The site on this bacterial HEPN protein poses a problem of mixed chemistry. Exposed hydrophobic side chains lie among lysines and acidic groups, on a surface assembled from helices, loops and both ends of the chain. A binder has to cover the greasy parts without burying a charge or polar group that it cannot satisfy. The binder here is a nanobody, numbered sequentially along its chain rather than by an antibody scheme.

Target: MKEKLYMLNKGLIKFKEWQEKAEEDMQSGHILIKHGGAPASIAFHAQQVAEKYLKGFIVFHGKSFEKTHHLDELINECKKVDNSFEDFADEIAMLDDYYIEARYPVDIKEDISLEEATEALEKSTKIRDFVLSKIENS

Starting nanobody: EVQLVESGGGLVQPGGSLRLSCAASGGSTIITYMGWFRQAPGKEREFVAAIHMFAGDTAYADSVKGRFTISADNSKNTAYLQMNSLKPEDTAVYYCAKLRLLTPTDWGQGTLVTVSS

This is the structural model for those sequences.
Amino acid sequence: MKEKLYMLNKGLIKFKEWQEKAEEDMQSGHILIKHGGAPASIAFHAQQVAEKYLKGFIVFHGKSFEKTHHLDELINECKKVDNSFEDFADEIAMLDDYYIEARYPVDIKEDISLEEATEALEKSTKIRDFVLSKIENS
Amino acid sequence: EVQLVESGGGLVQPGGSLRLSCAASGGSTIITYMGWFRQAPGKEREFVAAIHMFAGDTAYADSVKGRFTISADNSKNTAYLQMNSLKPEDTAVYYCAKLRLLTPTDWGQGTLVTVSS
Repeated sequence: MKEKLYMLNKGLIKFKEWQEKAEEDMQSGHILIKHGGAPASIAFHAQQVAEKYLKGFIVFHGKSFEKTHHLDELINECKKVDNSFEDFADEIAMLDDYYIEARYPVDIKEDISLEEATEALEKSTKIRDFVLSKIENS
Repeated sequence: EVQLVESGGGLVQPGGSLRLSCAASGGSTIITYMGWFRQAPGKEREFVAAIHMFAGDTAYADSVKGRFTISADNSKNTAYLQMNSLKPEDTAVYYCAKLRLLTPTDWGQGTLVTVSS
């Protein structure tokens, strides 16, 4: 029985690919905090953690998303599956500002404090843990 | 607590068809996987089919593959089992189940399917 039911886990395989990438961002954020890295870089990794976990949730449920870095768009797709994602509106609003398209130096938000960057990583961790809980209870 | 209610069982002649429904209600958790199991008199309950309610991926027991089709309407929290080319060996009480970690955790009351001339 369990071996036949394993074929139902195509979405879990896709989720784990996104999770792996998100965990690289999580590790990068923690290393930067520990070694005094730039707050804007820490906050960017926090945004990337949330983005990748939300994308993972979407593909786990057989859905697709537009090519986007906007967390509000991604969380709206997540809410179509599970409306409890609305509880993260404040976290998403904060994190959405920290995406950096580093094609040009002027695109870097440089007025972020270390306290704000640390808070960003904490908020992204809450989103990570929520997504993981949902996947593990599936 | 989630509540699962099966319907659609009955008496049918060999070669006939039936469609079972399982409506889920209650509970605070989204239902991702649902399945159908059956129990014939004097036998153990056996796996029939399962579905990912959102992605649509399916799994079937070998004994029903090609004859039975599981489907879902996640807007209604309902899974369906279309049973075609029914045989006397398909006679059983059919149970709907919610799966967690691909293991049944909640069961419906069952619906009787009798395939007889």

Every structure and outcome below is computed rather than measured. Each trial alters the parent, meaning the best design so far, and is judged against it.

Trial 1 makes D57G and T58S in CDR2, and predicted affinity falls steeply. In the parent, the binder's Asp57 rests against the target's Leu8, which Thr58 only grazes. The variant cannot be placed reliably on the target. Both substitutions remove side-chain atoms, and glycine may also loosen the backbone, but their effects cannot be separated.

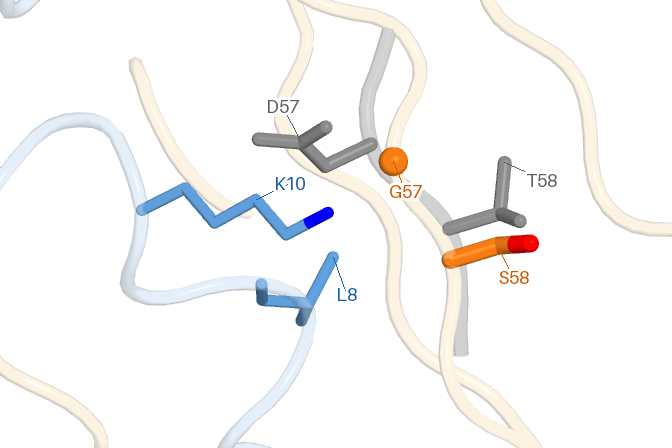
D57G and T58S near the target's Leu8 and Lys10, with old side chains in gray, new ones in orange and target residues in blue. The close-ups each come from a single predicted structure, whose polar contacts are dashed; the text goes by what most predictions agree on, which may be fewer bonds.

The Y33Q variant of trial 2 is dropped, as it is predicted to bind far worse. Tyr33, in CDR1, lies against the target's Leu8 and Ser138, and with glutamine no dependable complex emerges. A flexible amide is probably a poor replacement for a broad ring covering a leucine.

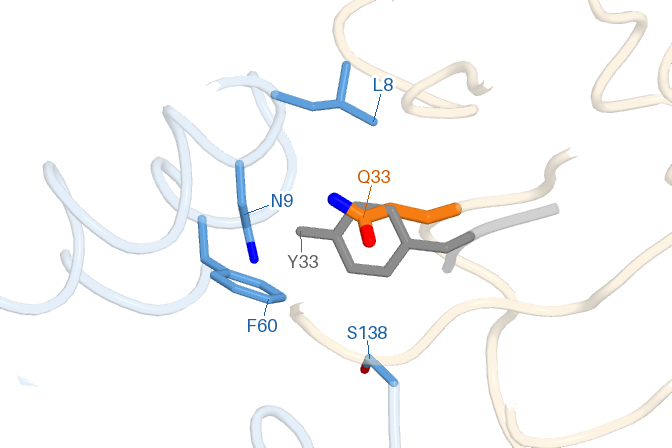
Y33Q with the target's Leu8, Asn9, Phe60 and Ser138.

According to the prediction, I30P and A59V together make the binder better at holding the target in trial 3. Pro30, in CDR1, contacts the target's Asp82 just as isoleucine does. In CDR2, Ala59 hardly reaches the target's Lys4, Leu5 and Leu8, whereas valine sits firmly on Lys4 and Leu8. The binder's Asp57 also gains a salt bridge to the target's Lys10. Fuller packing by valine is a plausible explanation, but neither substitution is tested alone. Both pass into the new parent.

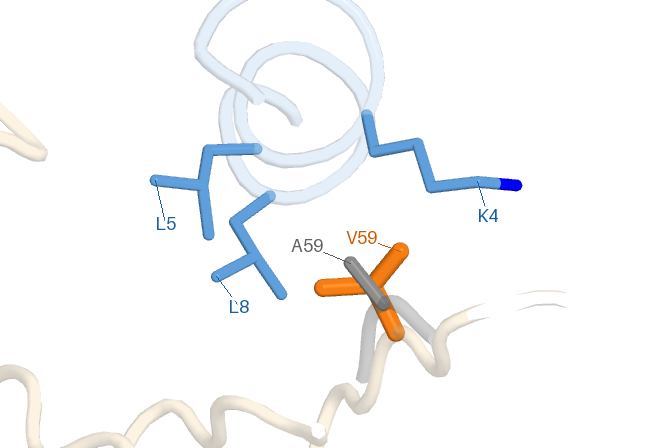
A59V with the target's Lys4, Leu5 and Leu8.

With P104I in trial 4, the computed affinity drops sharply. Pro104, in CDR3, only brushes the target's Met1 in this parent, and the isoleucine variant has no trustworthy binding mode. So light a contact does not explain the loss; proline may matter more for holding the loop in shape.

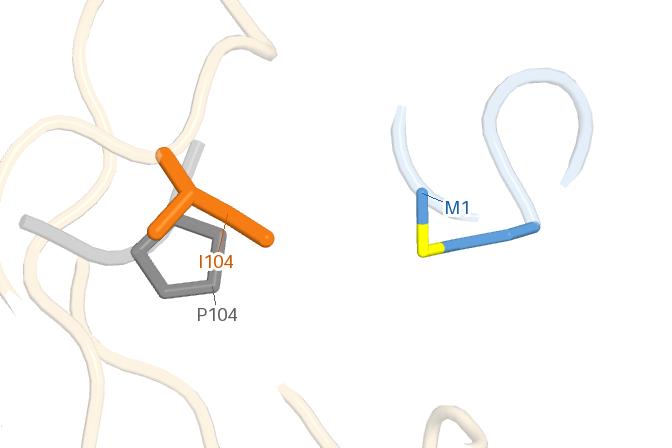
P104I beside the target's Met1.

Trial 5 brings H52Y, and modelled affinity is much worsened. His52, in CDR2, hydrogen-bonds to the backbone of the target's Phe60 and leans on His61. The variant's placement is uncertain. Tyrosine is longer and carries its polar group at the tip, so it probably cannot make that bond from the same position.

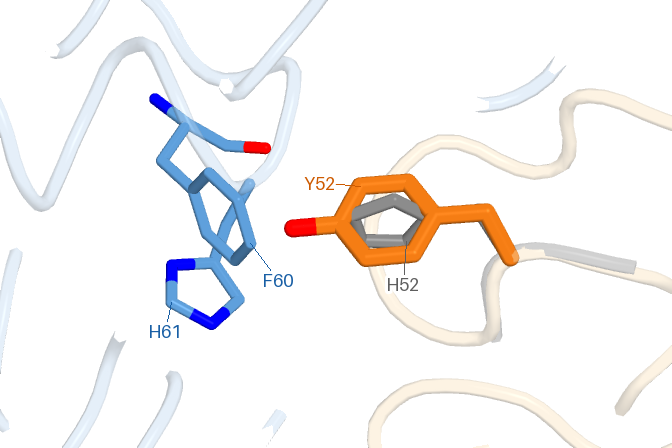
H52Y laid onto the parent's pose, with the target's Phe60 and His61.

The L99K variant, trial 6, is expected to bind far more weakly and is set aside. Leu99, in CDR3, makes a hydrophobic contact with the target's Leu5, and lysine leaves the complex without a settled geometry. The likely cost is bringing a charged amine into a nonpolar contact and losing the fit of leucine's branched end.

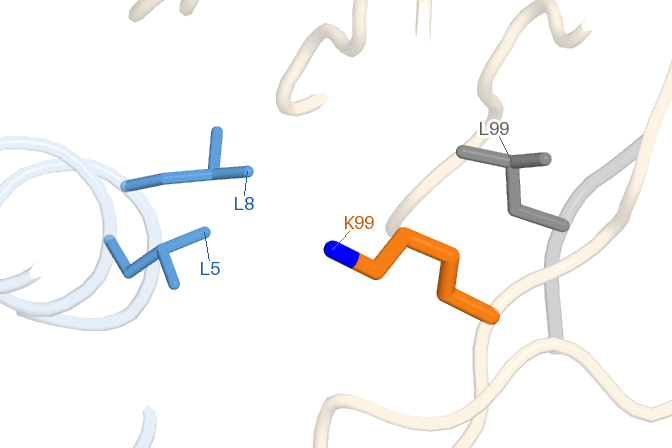
L99K with the target's Leu5 and Leu8.

In trial 7, the prediction is that D57T makes the binder worse at holding the target. Threonine packs against the target's Leu8 but gives up the salt bridge from Asp57 to Lys10. Elsewhere, the binder's Phe47 loses contact with the target's Lys4, and the binder's Lys65 comes close to that same positive charge. Removing an acid beside this lysine-rich helix seems to cost more than the new packing returns.

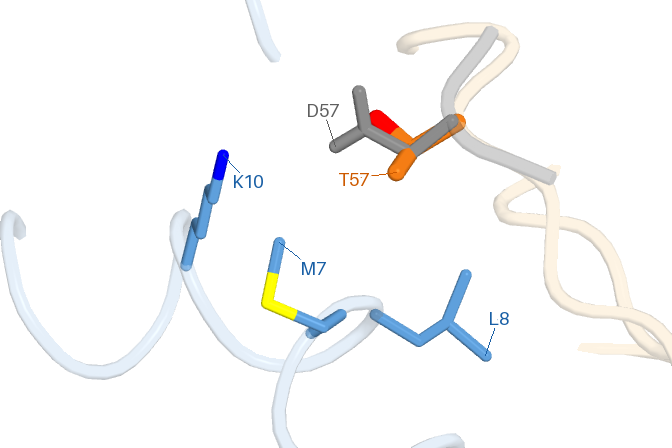
D57T with the target's Met7, Leu8 and Lys10.

With F54R and L99Y in trial 8, predicted affinity falls a long way. The parent's Phe54, in CDR2, covers the target's His61 and Val81, while Leu99 meets the target's Leu5. No convincing complex forms in the model. Arginine puts a charge where a nonpolar ring sits, and tyrosine may not fit leucine's space; either or both could be responsible.

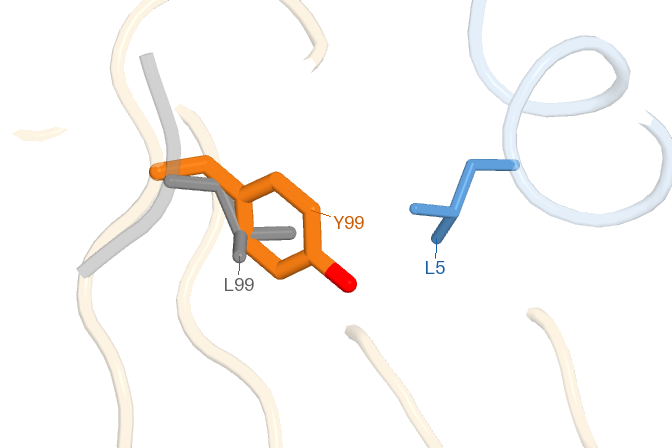
L99Y laid onto the parent's pose, with the target's Leu5.

Trial 9 is D57N, and computed affinity worsens. Asparagine keeps roughly the shape of aspartate without its charge, and the salt bridge gives way to glancing contacts with the target's Leu8 and Lys10. The binder's Phe47 again comes away from the target's Lys4. Taken with the threonine result, this suggests that negative charge is useful at position 57, so aspartate stays.

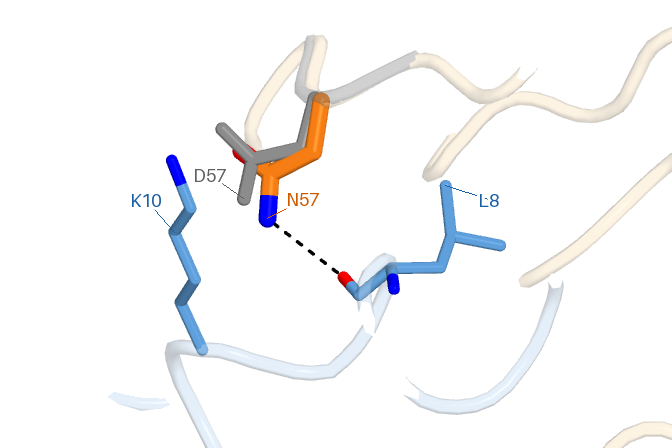
D57N with the target's Leu8 and Lys10.

The L101Y variant in trial 10 is discarded, with far weaker binding predicted. Leu101, in CDR3, packs against the target's Glu136, and its backbone hydrogen-bonds to the backbone of the target's Ser138. With tyrosine, the binder's position is no longer well defined. A rigid ring may be hard to accommodate while that main-chain bond is held.

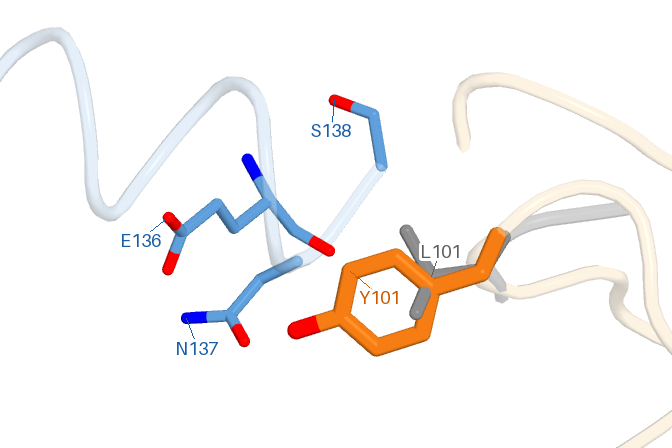
L101Y with the target's Glu136, Asn137 and Ser138.

In the model, A50L leaves the binder much worse at holding the target in trial 11. Ala50, in CDR2, sits at the very edge of contact with the target's Leu5 and Leu8. Leucine would suit those neighbors chemically, yet it yields no reliable pose. There is probably too little room, since a light contact need not mean an empty cavity.

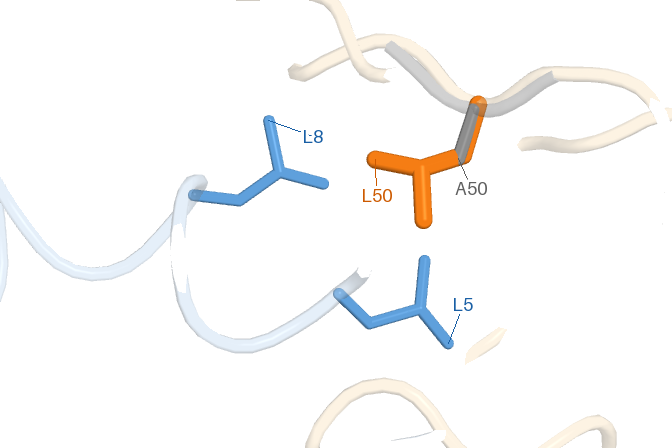
A50L laid onto the parent's pose, with the target's Leu5 and Leu8.

With L101R in trial 12, predicted affinity rises, and this variant becomes the parent. Arginine keeps the backbone hydrogen bond to the target's Ser138 but loses leucine's packing on Glu136. The binder's Asp57 also loses its salt bridge to the target's Lys10, so that pairing is apparently dispensable here. These contacts do not account for the gain. Arginine can bend where tyrosine cannot, and its charge may suit the nearby Glu136, although no salt bridge appears.

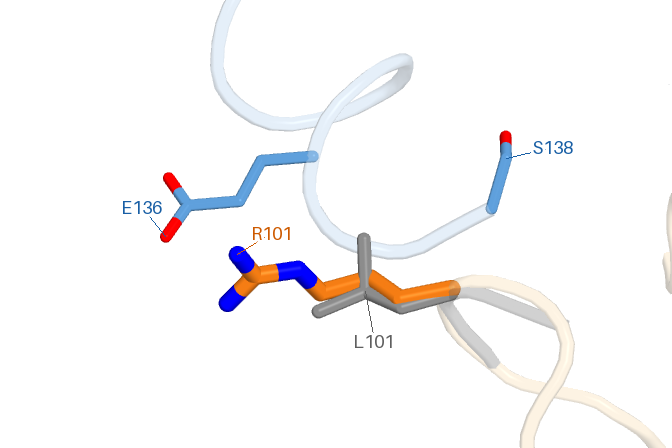
L101R with the target's Glu136 and Ser138.

Trial 13 introduces R100V, and modelled affinity improves. Arg100, in CDR3, hydrogen-bonds to the target's Asn137; valine gives that up and nestles against both Asn137 and Ser138. An exposed hydrogen bond competes with water and may be worth less than close packing by a compact side chain. Val100 is carried forward alongside Arg101.

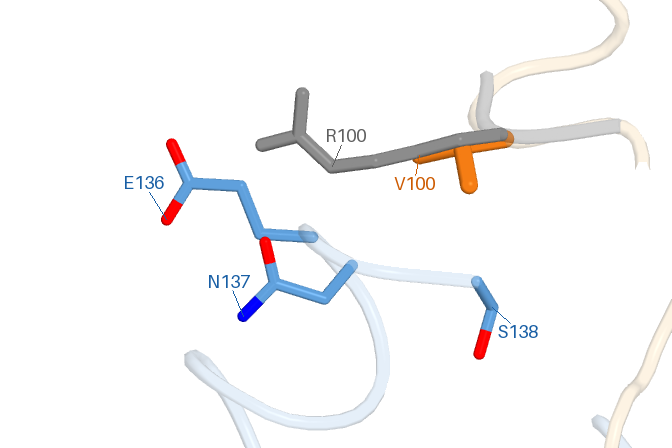
R100V with the target's Glu136, Asn137 and Ser138.

The A50Y variant of trial 14 is predicted to bind far worse and is not kept. Ala50 still just skims the target's Leu5 and Leu8, and tyrosine leaves the binding mode unresolved. As with leucine, crowding is the likeliest cause.

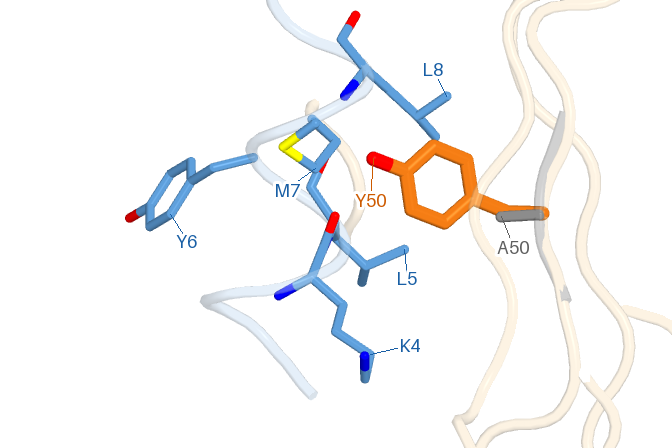
A50Y laid onto the parent's pose, with the target's residues Lys4 through Leu8.

By the prediction, A50D and T58D in trial 15 make the binder far worse at holding the target. The parent's Ala50 lightly touches the target's Leu5 and Leu8, and Thr58 lightly touches Leu8. The variant has no dependable placement. Aspartate at 50 adds bulk, as leucine and tyrosine do, and both new acids would sit beside nonpolar surface, but the blame cannot be assigned to either one.

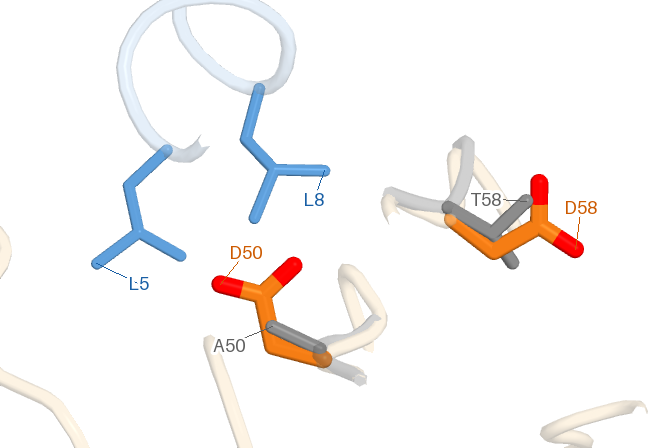
A50D and T58D laid onto the parent's pose, with the target's Leu5 and Leu8.

The best design overall comes from trial 13 and carries I30P, A59V, R100V and L101R. It is predicted to bind far better than the starting nanobody, with a confidently modelled interface.

Final nanobody: EVQLVESGGGLVQPGGSLRLSCAASGGSTPITYMGWFRQAPGKEREFVAAIHMFAGDTVYADSVKGRFTISADNSKNTAYLQMNSLKPEDTAVYYCAKLVRLTPTDWGQGTLVTVSS

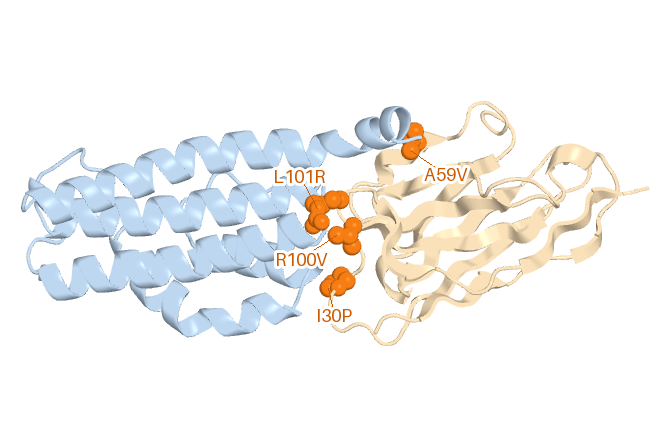
The final complex, with the target in pale blue, the binder in pale orange and the side chains that differ from the start as orange spheres.

The predictions favor closely fitted, mostly nonpolar cover for the target's first helix. The binder's Phe37 and Phe47 lie on Met1, while Val59 and Leu102 cover Leu5 and Leu8. The binder's Tyr33 spans the target's Leu8, Phe60 and Ser138 and hydrogen-bonds to the Leu8 backbone. Acids suit the margin: the binder's Asp62 pairs with the target's Lys4, and aspartate at 57 outperforms threonine and asparagine, though its salt bridge comes and goes.

Around the target's Phe60, the favored design keeps His52 for its hydrogen bond to the backbone, with Phe54 on the target's His61 and Val81, and Pro30 on its Asp82. At the target's C-terminus, it uses Thr32 to hydrogen-bond to Ser138, a compact Val100 for packing, and Arg101, which in the final model hydrogen-bonds to the backbones of Glu136 and Ser138.

The predictions also favor keeping the binder's Ala50 small and leaving Leu99 and Pro104 in place. They argue against extra bulk at 50, glutamine in place of the ring at 33, lysine at 99, and tyrosine at 52 or 101.